# Editing a nanobody against an ArsR/SmtB family transcription factor

The target is an ArsR/SmtB family transcription factor from an unclassified Rhizobium.

Target sequence: MAEISKLEFKDFIVSSNILLAAMAHPKRLLMLQILLEEELSVTDLANRCGIKIGTVSRHLTILRSACLVTCKPYGTTCYYSCRSSAVTKMTRTLTDIQFPDADPMWS

Starting nanobody, the binder, numbered sequentially: QVQLQESGGGLVQPGGSLRLSCAASGSISSIYSMGWYRQAPGKQREQVATILVGDDTDYADSVKGRFTISRDNAKNTVYLQMNSLKPEDTAVYYCNALYYGPRRGYPISWGQGTQVTVSS

Computed backbone of the complex, before any changes:
């Protein structure tokens, strides 16, 4: 987009900063990867990740505030998921940058 | 799939130290986190320490400052250094790994467990 207006570029900076800030944490990155494929409560996600429930809840609040996850109520429990194309595209881009010839996640 | 083998448990006096090891094999490149859990007789299994890819960590409050989780990527091994051990730390310690499965999804593998006993 070589012809982005100055107003669109300011919107780009603000939106990109919100996205990057919300994703800039190892626990939040892990949660997003799981939530792209599964709908989980806070408790289920905490058990899955091996992270204290209070810590998971705090990070989910950050992700929800950035509109990267949504919460669907079911009874007294809220189930989180991620349907953000931005998260999917960013994850693919970061993977391509870090592992241009192969796909090992861990090392 | 990921296989896990714990080692390093044993009998130790109060105030002593032990280092647990968890060696991972199989699809190790797909591991997102590894952790240590423990289960004392008559109690539920509880999280002790977790290390995520990128070396971010999470500890149970009861072990903070005494236990340290770390990893050695060259050996595909995660360690739990346990210092200042107390009788209440007596439990079977289990290693687990969260990984990305071959059919999508995030399964968990568990080790067989290693006994830690802290007594005079």
């Amino acid at each position: 987009m070589a012809e982005i207006s100055k107003l669109e570029f300011k919107d780009f900076i603000v939106s990109s900063n919100i996205l990057l800030a919300a994703m800039a944490h190892p626990k939040r990155l892990l949660m997003l990867q799981i939530l792209l494929e599964e709908e989980l409560s806070v408790t289920d996600l905490a058990n899955r990740c091996g992270i204290k429930i209070g810590t998971v809840s705090r990070h989910l609040t950050i992700l929800r505030s950035a509109c990267l996850v949504t919460c669907k109520p079911y009874g007294t429990t809220c189930y989180y998921s991620c349907r953000s194309s931005a998260v999917t595209k960013m994850t693919r881009t970061l993977t391509d940058i870090q592992f241009p010839d192969a796909d090992p996640m861990w090392s | 799939q990921v296989q896990l083998q714990e080692s390093g448990g044993g009998l130790v006096q109060p105030g002593g130290s032990l280092r647990l090891s968890c060696a991972a094999s199989g699809s190790i490149s797909s591991i997102y986190s590894m952790g240590w859990y423990r289960q004392a007789p008559g109690k539920q299994r509880e999280q002790v320490a977790t290390i995520l890819v990128g070396d971010d960590t999470d500890y149970a409050d009861s072990v903070k400052g005494r236990f340290t989780i770390s990893r050695d990527n060259a050996k595909n091994t995660v360690y739990l250094q346990m210092n200042s051990l107390k009788p209440e730390d007596t439990a079977v310690y289990y290693c687990n790994a969260l990984y990305y499965g071959p059919r999508r999804g995030y399964p968990i593998s568990w080790g067989q467990g290693t006994q830690v006993t802290v007594s005079s």

All structures and binding effects here, however plausible, are computed predictions rather than measurements.

## Round 1

The binder's CDR3 meets target Glu37 through a Tyr100 hydrogen bond and an Arg104 salt bridge, while its Tyr106 lies against target Gln33, Ile34 and Glu37. What happens with Tyr100→Asp, Arg104→His and Tyr106→Ser?

The variant is predicted to bind far worse than the starting design, which remains the parent sequence. No reliable binding arrangement emerges. Losing two aromatic rings and a positive charge while adding an acid near Glu37 plausibly hurts, but the effects cannot be separated.

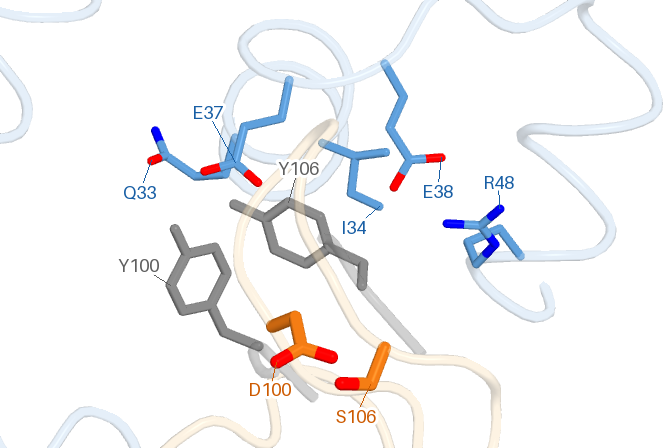
Tyr106→Ser and Tyr100→Asp near target Gln33, Ile34 and Glu37, with old side chains gray, new ones orange and target residues blue. Each close-up shows one of several predicted models, with close polar atoms joined by dashes; some don't hold up in repeat predictions, and the text doesn't count them.

## Round 2

Binder Ser30 has no lasting target contact, Gly105 hydrogen-bonds through its backbone to target Glu37, and Tyr106 covers the Gln33–Ile34 patch. How do Ser30→Gly, Gly105→Val and Tyr106→Arg fare?

Together they are predicted to be neutral, and the parent sequence stays. The binder shifts: Val105 takes over target Gln33 and Ile34, while Arg106 only grazes target Arg48 and Ser107. Binder Tyr100 loses its bond to Glu37, and Asp58 gains one to target Thr55. Gains and losses may roughly cancel.

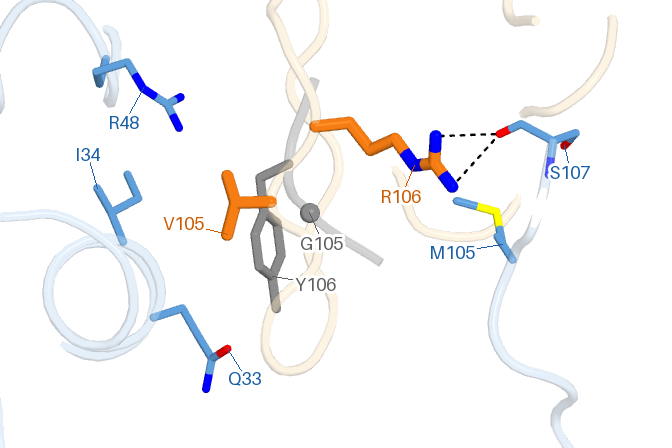
Tyr106→Arg and Gly105→Val with target Gln33, Ile34 and Arg48, the old binder laid onto the new pose.

## Round 3

Binder Arg104 rests against target Glu37 and pairs with its charge. What does Arg104→Tyr do alone?

The edit is predicted to be harmful and is dropped. The variant's placement on the target is uncertain. Tyrosine offers bulk and a hydroxyl but cannot form a salt bridge, so the positive charge probably matters.

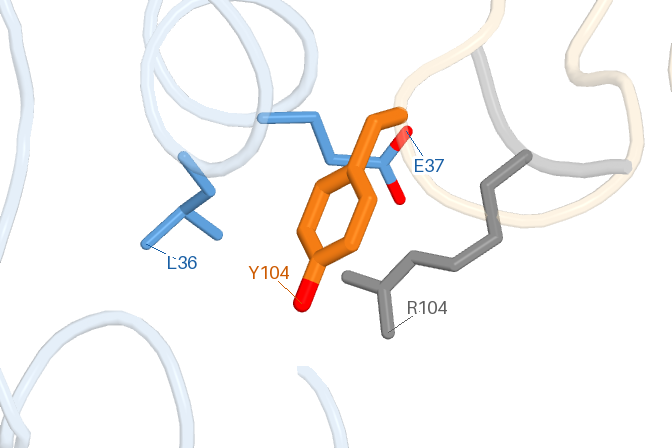
Arg104→Tyr beside target Leu36 and Glu37, the variant laid onto the earlier pose.

## Round 4

In CDR2, binder Asp58 sits against target Lys27 and Ile51 and hydrogen-bonds to the backbone of Lys52. What follows from Asp58→Glu?

Predicted binding is far worse, so aspartate stays. No dependable model of the complex results. Since the charge is unchanged, geometry is the likely cause: an extra methylene could carry the carboxylate past the backbone NH it needs to meet.

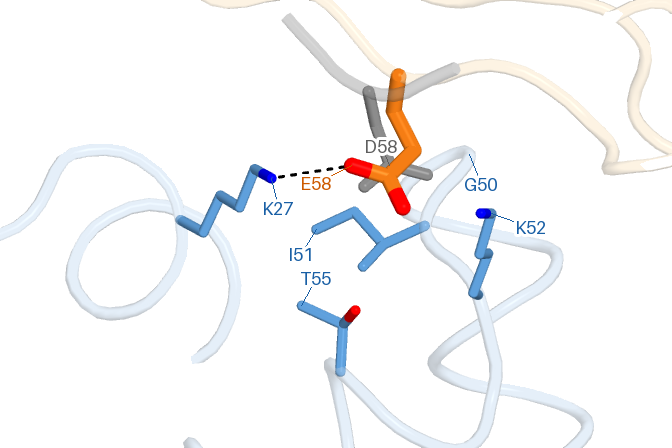
Asp58→Glu among target Lys27, Ile51, Lys52 and Thr55.

## Round 5

Binder Tyr32, in CDR1, leans on target Leu30. How does Tyr32→Phe, which removes the hydroxyl, compare with the parent sequence?

It is predicted to be harmless but no improvement, and is not carried forward. Phenylalanine keeps the Leu30 contact, suggesting that nonpolar surface does the work and the hydroxyl adds little.

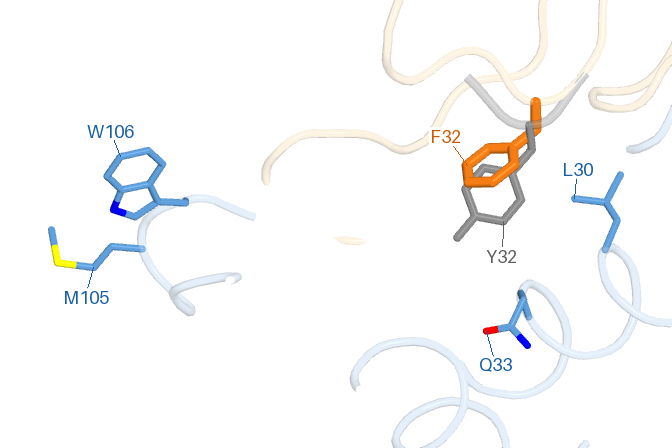
Tyr32→Phe near target Leu30 and Gln33.

## Round 6

Binder Ile108, late in CDR3, lies against target Arg48. What is the effect of Ile108→Asn?

This variant is a better predicted binder and becomes the parent sequence. Asn108 keeps the contact and adds a hydrogen bond to the Arg48 backbone, which isoleucine's side chain cannot make. Binder Tyr37 also gains bonds to the backbone of target Asn47 and Gly50, and binder Leu98 reaches target Cys49. A small amide seems to suit this polar helix end.

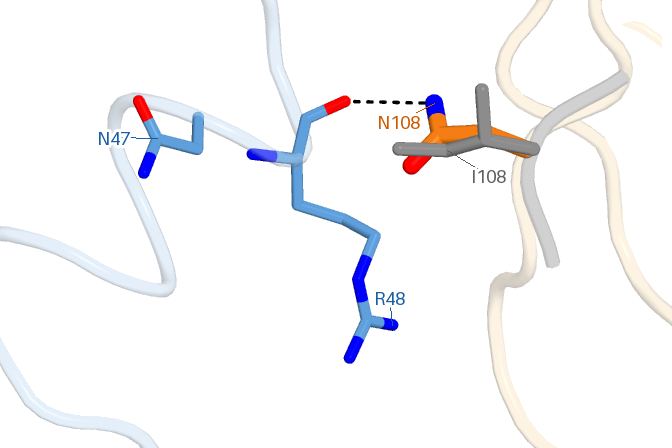
Ile108→Asn beside target Asn47 and Arg48.

## Round 7

Binder Pro102, in CDR3, makes no consistent contact with the target. What does Pro102→Arg bring?

The variant is predicted to bind worse, and proline is retained. The arginine only brushes target Ala102 and Trp106. Losing proline's rigidity may cost something in this version of the loop, but the contacts do not explain the result.

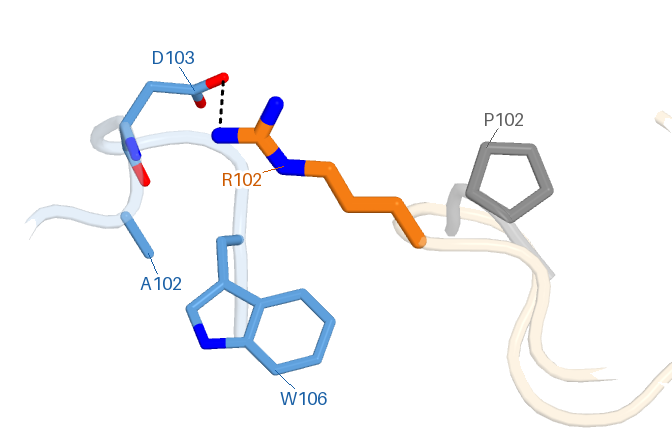
Pro102→Arg near target Ala102, Asp103 and Trp106, the old binder laid onto the new pose.

## Round 8

Binder Ile28 has no regular target partner, Arg104 forms a salt bridge with target Glu37, and Tyr106 rests on target Gln33, Ile34 and Glu37. How do Ile28→Thr, Arg104→Pro and Tyr106→Phe perform?

The combination is predicted to be deleterious and is discarded. The model cannot place it with confidence. Arg104→Pro is a reasonable suspect, since it removes the charge, as in round 3, and constrains the backbone, but it is not tested alone.

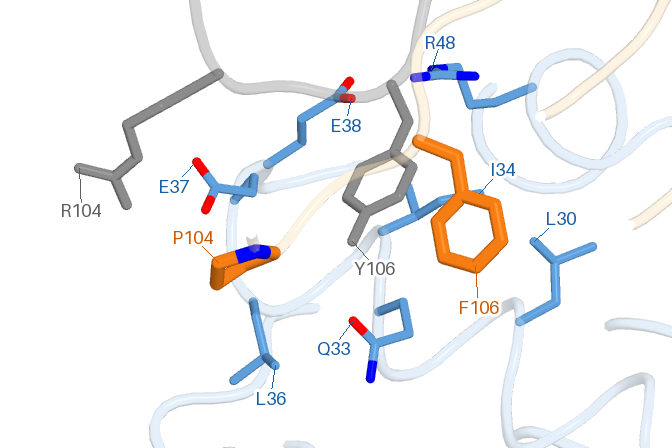
Tyr106→Phe and Arg104→Pro near target Gln33, Ile34 and Glu37.

## Round 9

Binder Pro107 makes only glancing contact with target Arg48. What comes of Pro107→Gln?

The edit is predicted to be helpful and joins the parent sequence. Gln107 finds no stable partner. Binder Lys64 no longer sits near the like-charged target Lys52, but the binder's Tyr37 and Leu98 lose their contacts with target Gly50 and Cys49, respectively. The contacts give no clear explanation; a freer backbone may help CDR3 settle.

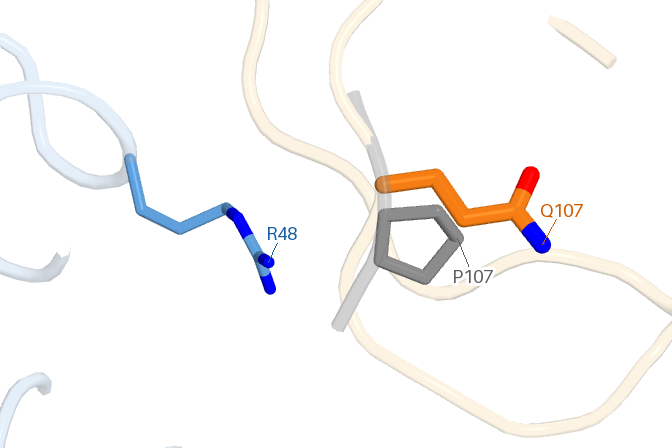
Pro107→Gln beside target Arg48.

## Round 10

Binder Tyr32 touches target Leu30, Leu52 touches target Lys27 and Leu30, and Tyr106 covers target Gln33, Ile34 and Glu37. What do Tyr32→His, Leu52→Tyr and Tyr106→Leu do together?

They give a far poorer predicted binder, and none is kept. The modelled complex is too uncertain to interpret. A more polar residue at 32 and a bulkier one at 52 could disturb the fit around Leu30, though the edit at 106 may also contribute.

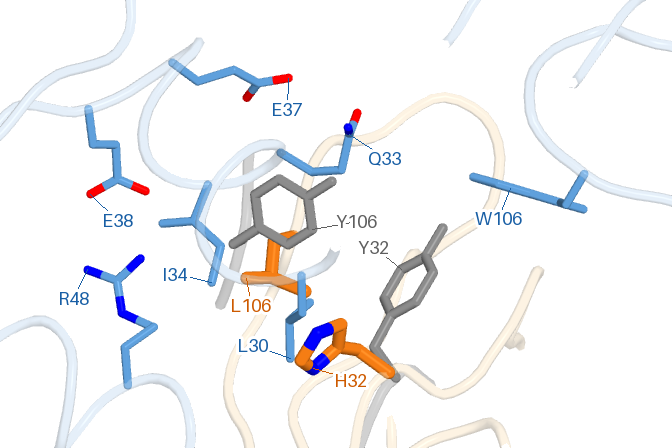
Tyr106→Leu and Tyr32→His near target Leu30, Gln33 and Ile34, the variant laid onto the earlier pose.

## Round 11

Binder Tyr32 and Leu98 both contact target Leu30, and Leu98 also meets target Arg48. Binder Asp58 now has a salt bridge to target Lys52 alongside its backbone bond. What about Tyr32→Ile, Asp58→Asn and Leu98→Gln?

In the predictions this variant scores far below the parent sequence, which stands. It has no trustworthy docked position. Asn58 removes a negative charge between two target lysines, and Gln98 brings a polar group to Leu30; either could be costly.

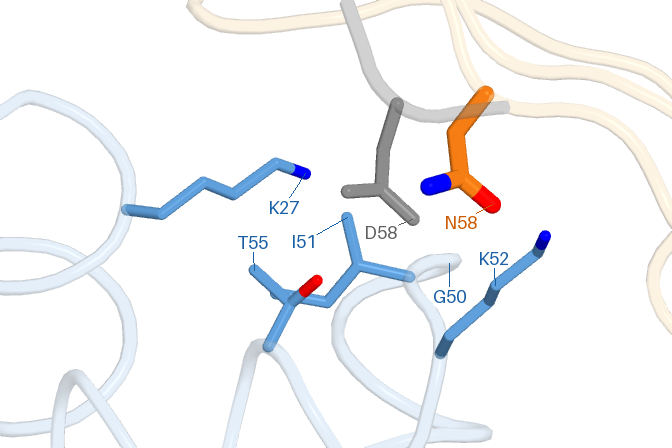
Asp58→Asn among target Lys27, Ile51, Lys52 and Thr55.

## Round 12

Binder Pro102 still has no lasting target contact, but the parent sequence now carries Gln107. How does Pro102→Arg fare here?

This time it is predicted to be neutral, and it is not adopted. Arg102 finds no consistent partner, and binder Lys64 again approaches target Lys52. The contrast with round 7 suggests that the edit's effect depends on the rest of the loop.

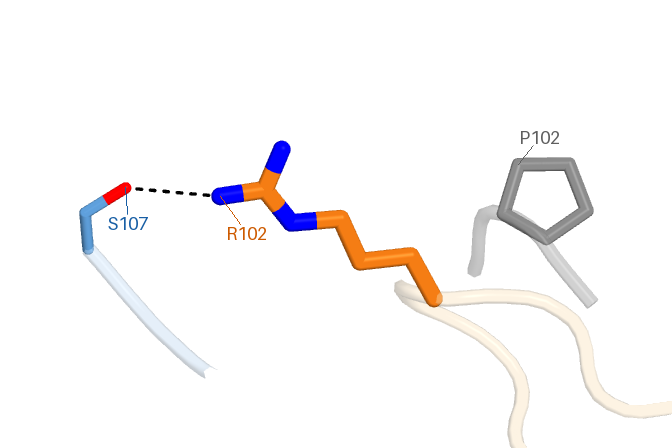
Pro102→Arg with target Ser107.

## Round 13

Binder Tyr59 hydrogen-bonds through its backbone to target Lys52, and Gly105 just skims target Glu37. Binder Tyr106 lies on target Gln33, Ile34 and Glu37, with a backbone bond to Arg48. What results from Tyr59→Met, Gly105→Pro and Tyr106→Phe?

The set is predicted to be strongly deleterious and is left behind. Met59 keeps its bond, and Phe106 keeps the ring contacts but not the Arg48 bond. Pro105 now presses against Glu37, while binder Tyr100 loses that partner and binder Ser33 loses a bond to target Cys49. Proline may distort the loop and displace Tyr100, though no variant isolates it.

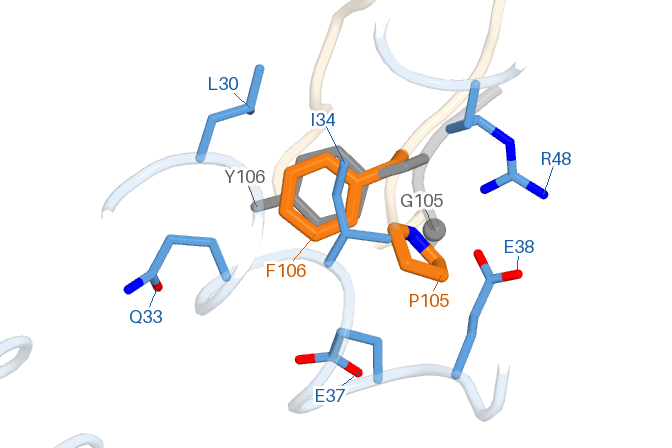
Tyr106→Phe and Gly105→Pro near target Gln33, Ile34 and Glu37.

## Round 14

Again, binder Tyr59 has its backbone bond to target Lys52, Pro102 has no regular partner, and Tyr106 contacts target Gln33, Ile34, Glu37 and Arg48. How do Tyr59→Phe, Pro102→Arg and Tyr106→Phe compare?

The variant is predicted to bind better and becomes the parent sequence. Phe59 keeps its bond, Arg102 has no steady partner, and Phe106 retains all but Glu37. Binder Lys64 is back near target Lys52. Nothing in the contacts explains the gain, and no single edit can be credited. Phe106 is evidently tolerated, which points toward its companion edits in rounds 8 and 13.

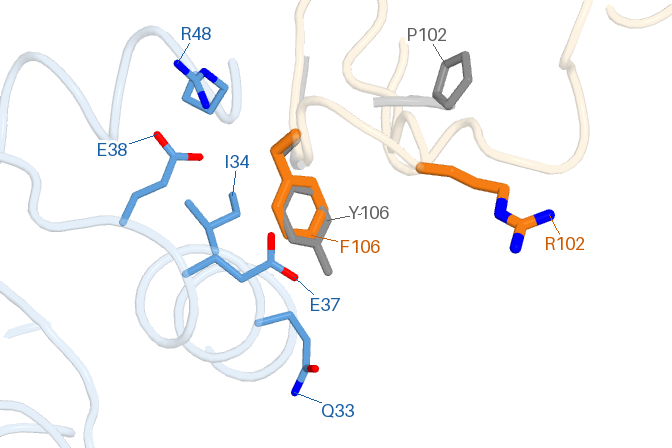
Tyr106→Phe and Pro102→Arg with target Gln33, Ile34 and Arg48.

## Round 15

Binder Phe106 lies against target Gln33 and Ile34, with a backbone bond to Arg48. What does Phe106→Asn change?

It makes a poorer predicted binder, so phenylalanine stays. Asn106 still reaches Ile34 and Arg48 and hydrogen-bonds to the Gln33 backbone. Binder Tyr37 and Leu98 gain contacts, while binder Ser33 loses its bond to target Cys49. The new hydrogen bonds apparently cannot make up for less nonpolar cover on this patch.

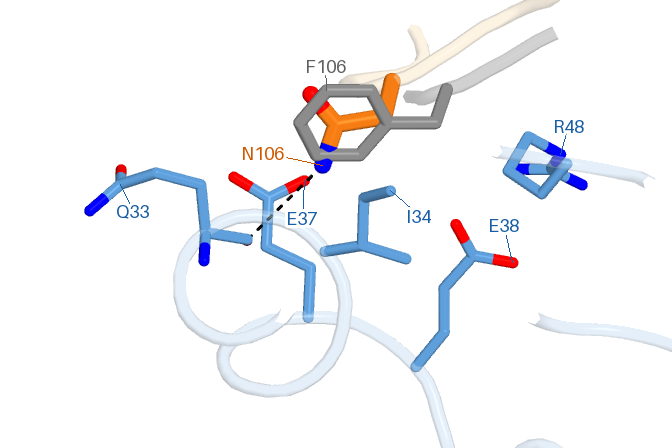
Phe106→Asn near target Gln33, Ile34 and Arg48.

## Round 16

Binder Asp58 engages target Lys27, Ile51 and Lys52, Gly105 grazes target Glu37, and Phe106 rests on target Gln33 and Ile34. What follows from Asp58→Tyr, Gly105→Ser and Phe106→Tyr?

These edits are predicted to be very harmful, and the parent sequence is unchanged. No convincing complex is modelled. Earlier parent sequences accommodate Tyr106, so suspicion falls mainly on the large, uncharged ring at 58, where even glutamate is predicted to be harmful. Ser105 cannot be excluded.

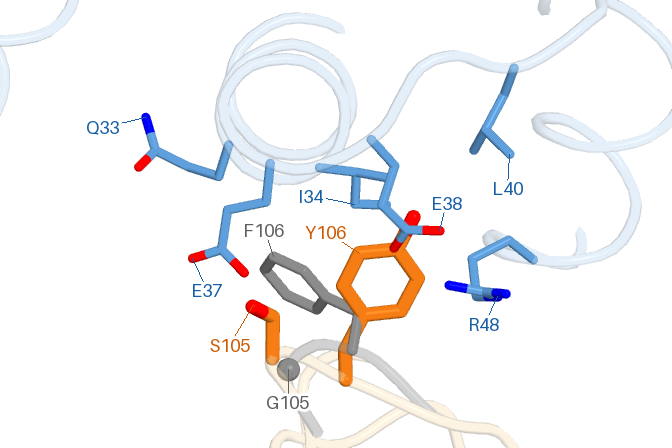
Phe106→Tyr and Gly105→Ser near target Gln33, Ile34 and Glu37, the variant laid onto the earlier pose.

## Round 17

Binder Tyr32 contacts target Leu30, while Tyr99 and Gly101 in CDR3 have no lasting target partners. How do Tyr32→Leu, Tyr99→Ser and Gly101→Asn fare?

The trio is predicted to be beneficial and is carried forward. Leu32 keeps the Leu30 contact, and Ser99 and Asn101 make no steady ones. Binder Gln47 now touches target Lys52, whose salt bridge passes from binder Asp58 to Asp61, and binder Phe106 reaches target Glu37. The gain may come from a subtle reseating, with no single edit shown to be responsible.

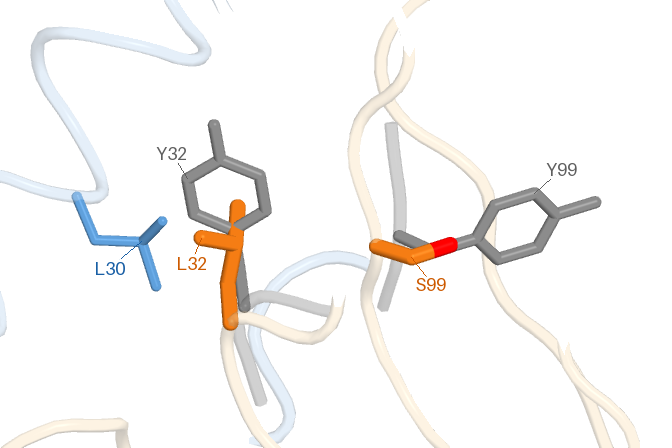
Tyr32→Leu and Tyr99→Ser with target Leu30.

## What the predictions favor

The round 17 design is the best overall, predicted to bind far better than the start through a confidently modelled interface. It carries Tyr32→Leu, Tyr59→Phe, Tyr99→Ser, Gly101→Asn, Pro102→Arg, Tyr106→Phe, Pro107→Gln and Ile108→Asn.

Final sequence: QVQLQESGGGLVQPGGSLRLSCAASGSISSILSMGWYRQAPGKQREQVATILVGDDTDFADSVKGRFTISRDNAKNTVYLQMNSLKPEDTAVYYCNALSYNRRRGFQNSWGQGTQVTVSS

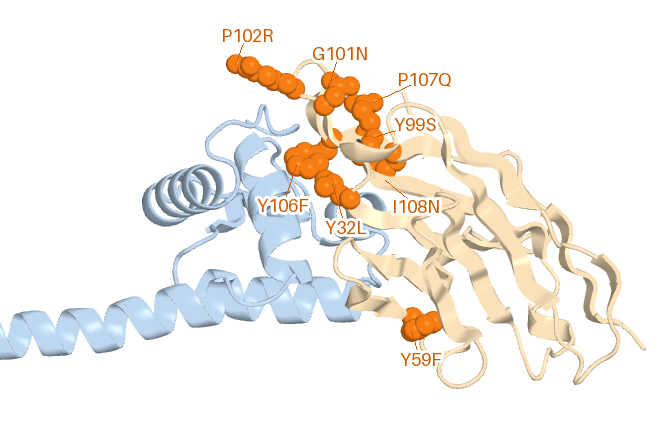
The final complex, with the target pale blue, the binder pale orange and side chains that differ from the start as orange spheres.

The predictions favor nonpolar binder residues around target Leu30, here leucines at 32, 52 and 98, and an aromatic ring at binder 106 over target Gln33 and Ile34. Target Glu37 is served by binder Tyr100. Arginine is also favored at binder 104, although its salt bridge is not among the final contacts.

Target Lys27 and Lys52 are matched by binder aspartates at 56, 58 and 61, with the short side chain at 58 appearing especially important. The target backbone from Asn47 to Gly50 takes hydrogen bonds from binder Ser33, Tyr37, Gln47, Thr50 and Asn108. Single edits support asparagine over isoleucine at binder 108 and glutamine over proline at 107.

The predictions argue against lengthening binder Asp58, replacing Arg104, or putting a small polar residue at 106. Proline at binder 104 or 105, polar residues facing target Leu30, and extra bulk at binder 52 also look unfavorable, though that evidence comes only from combined edits.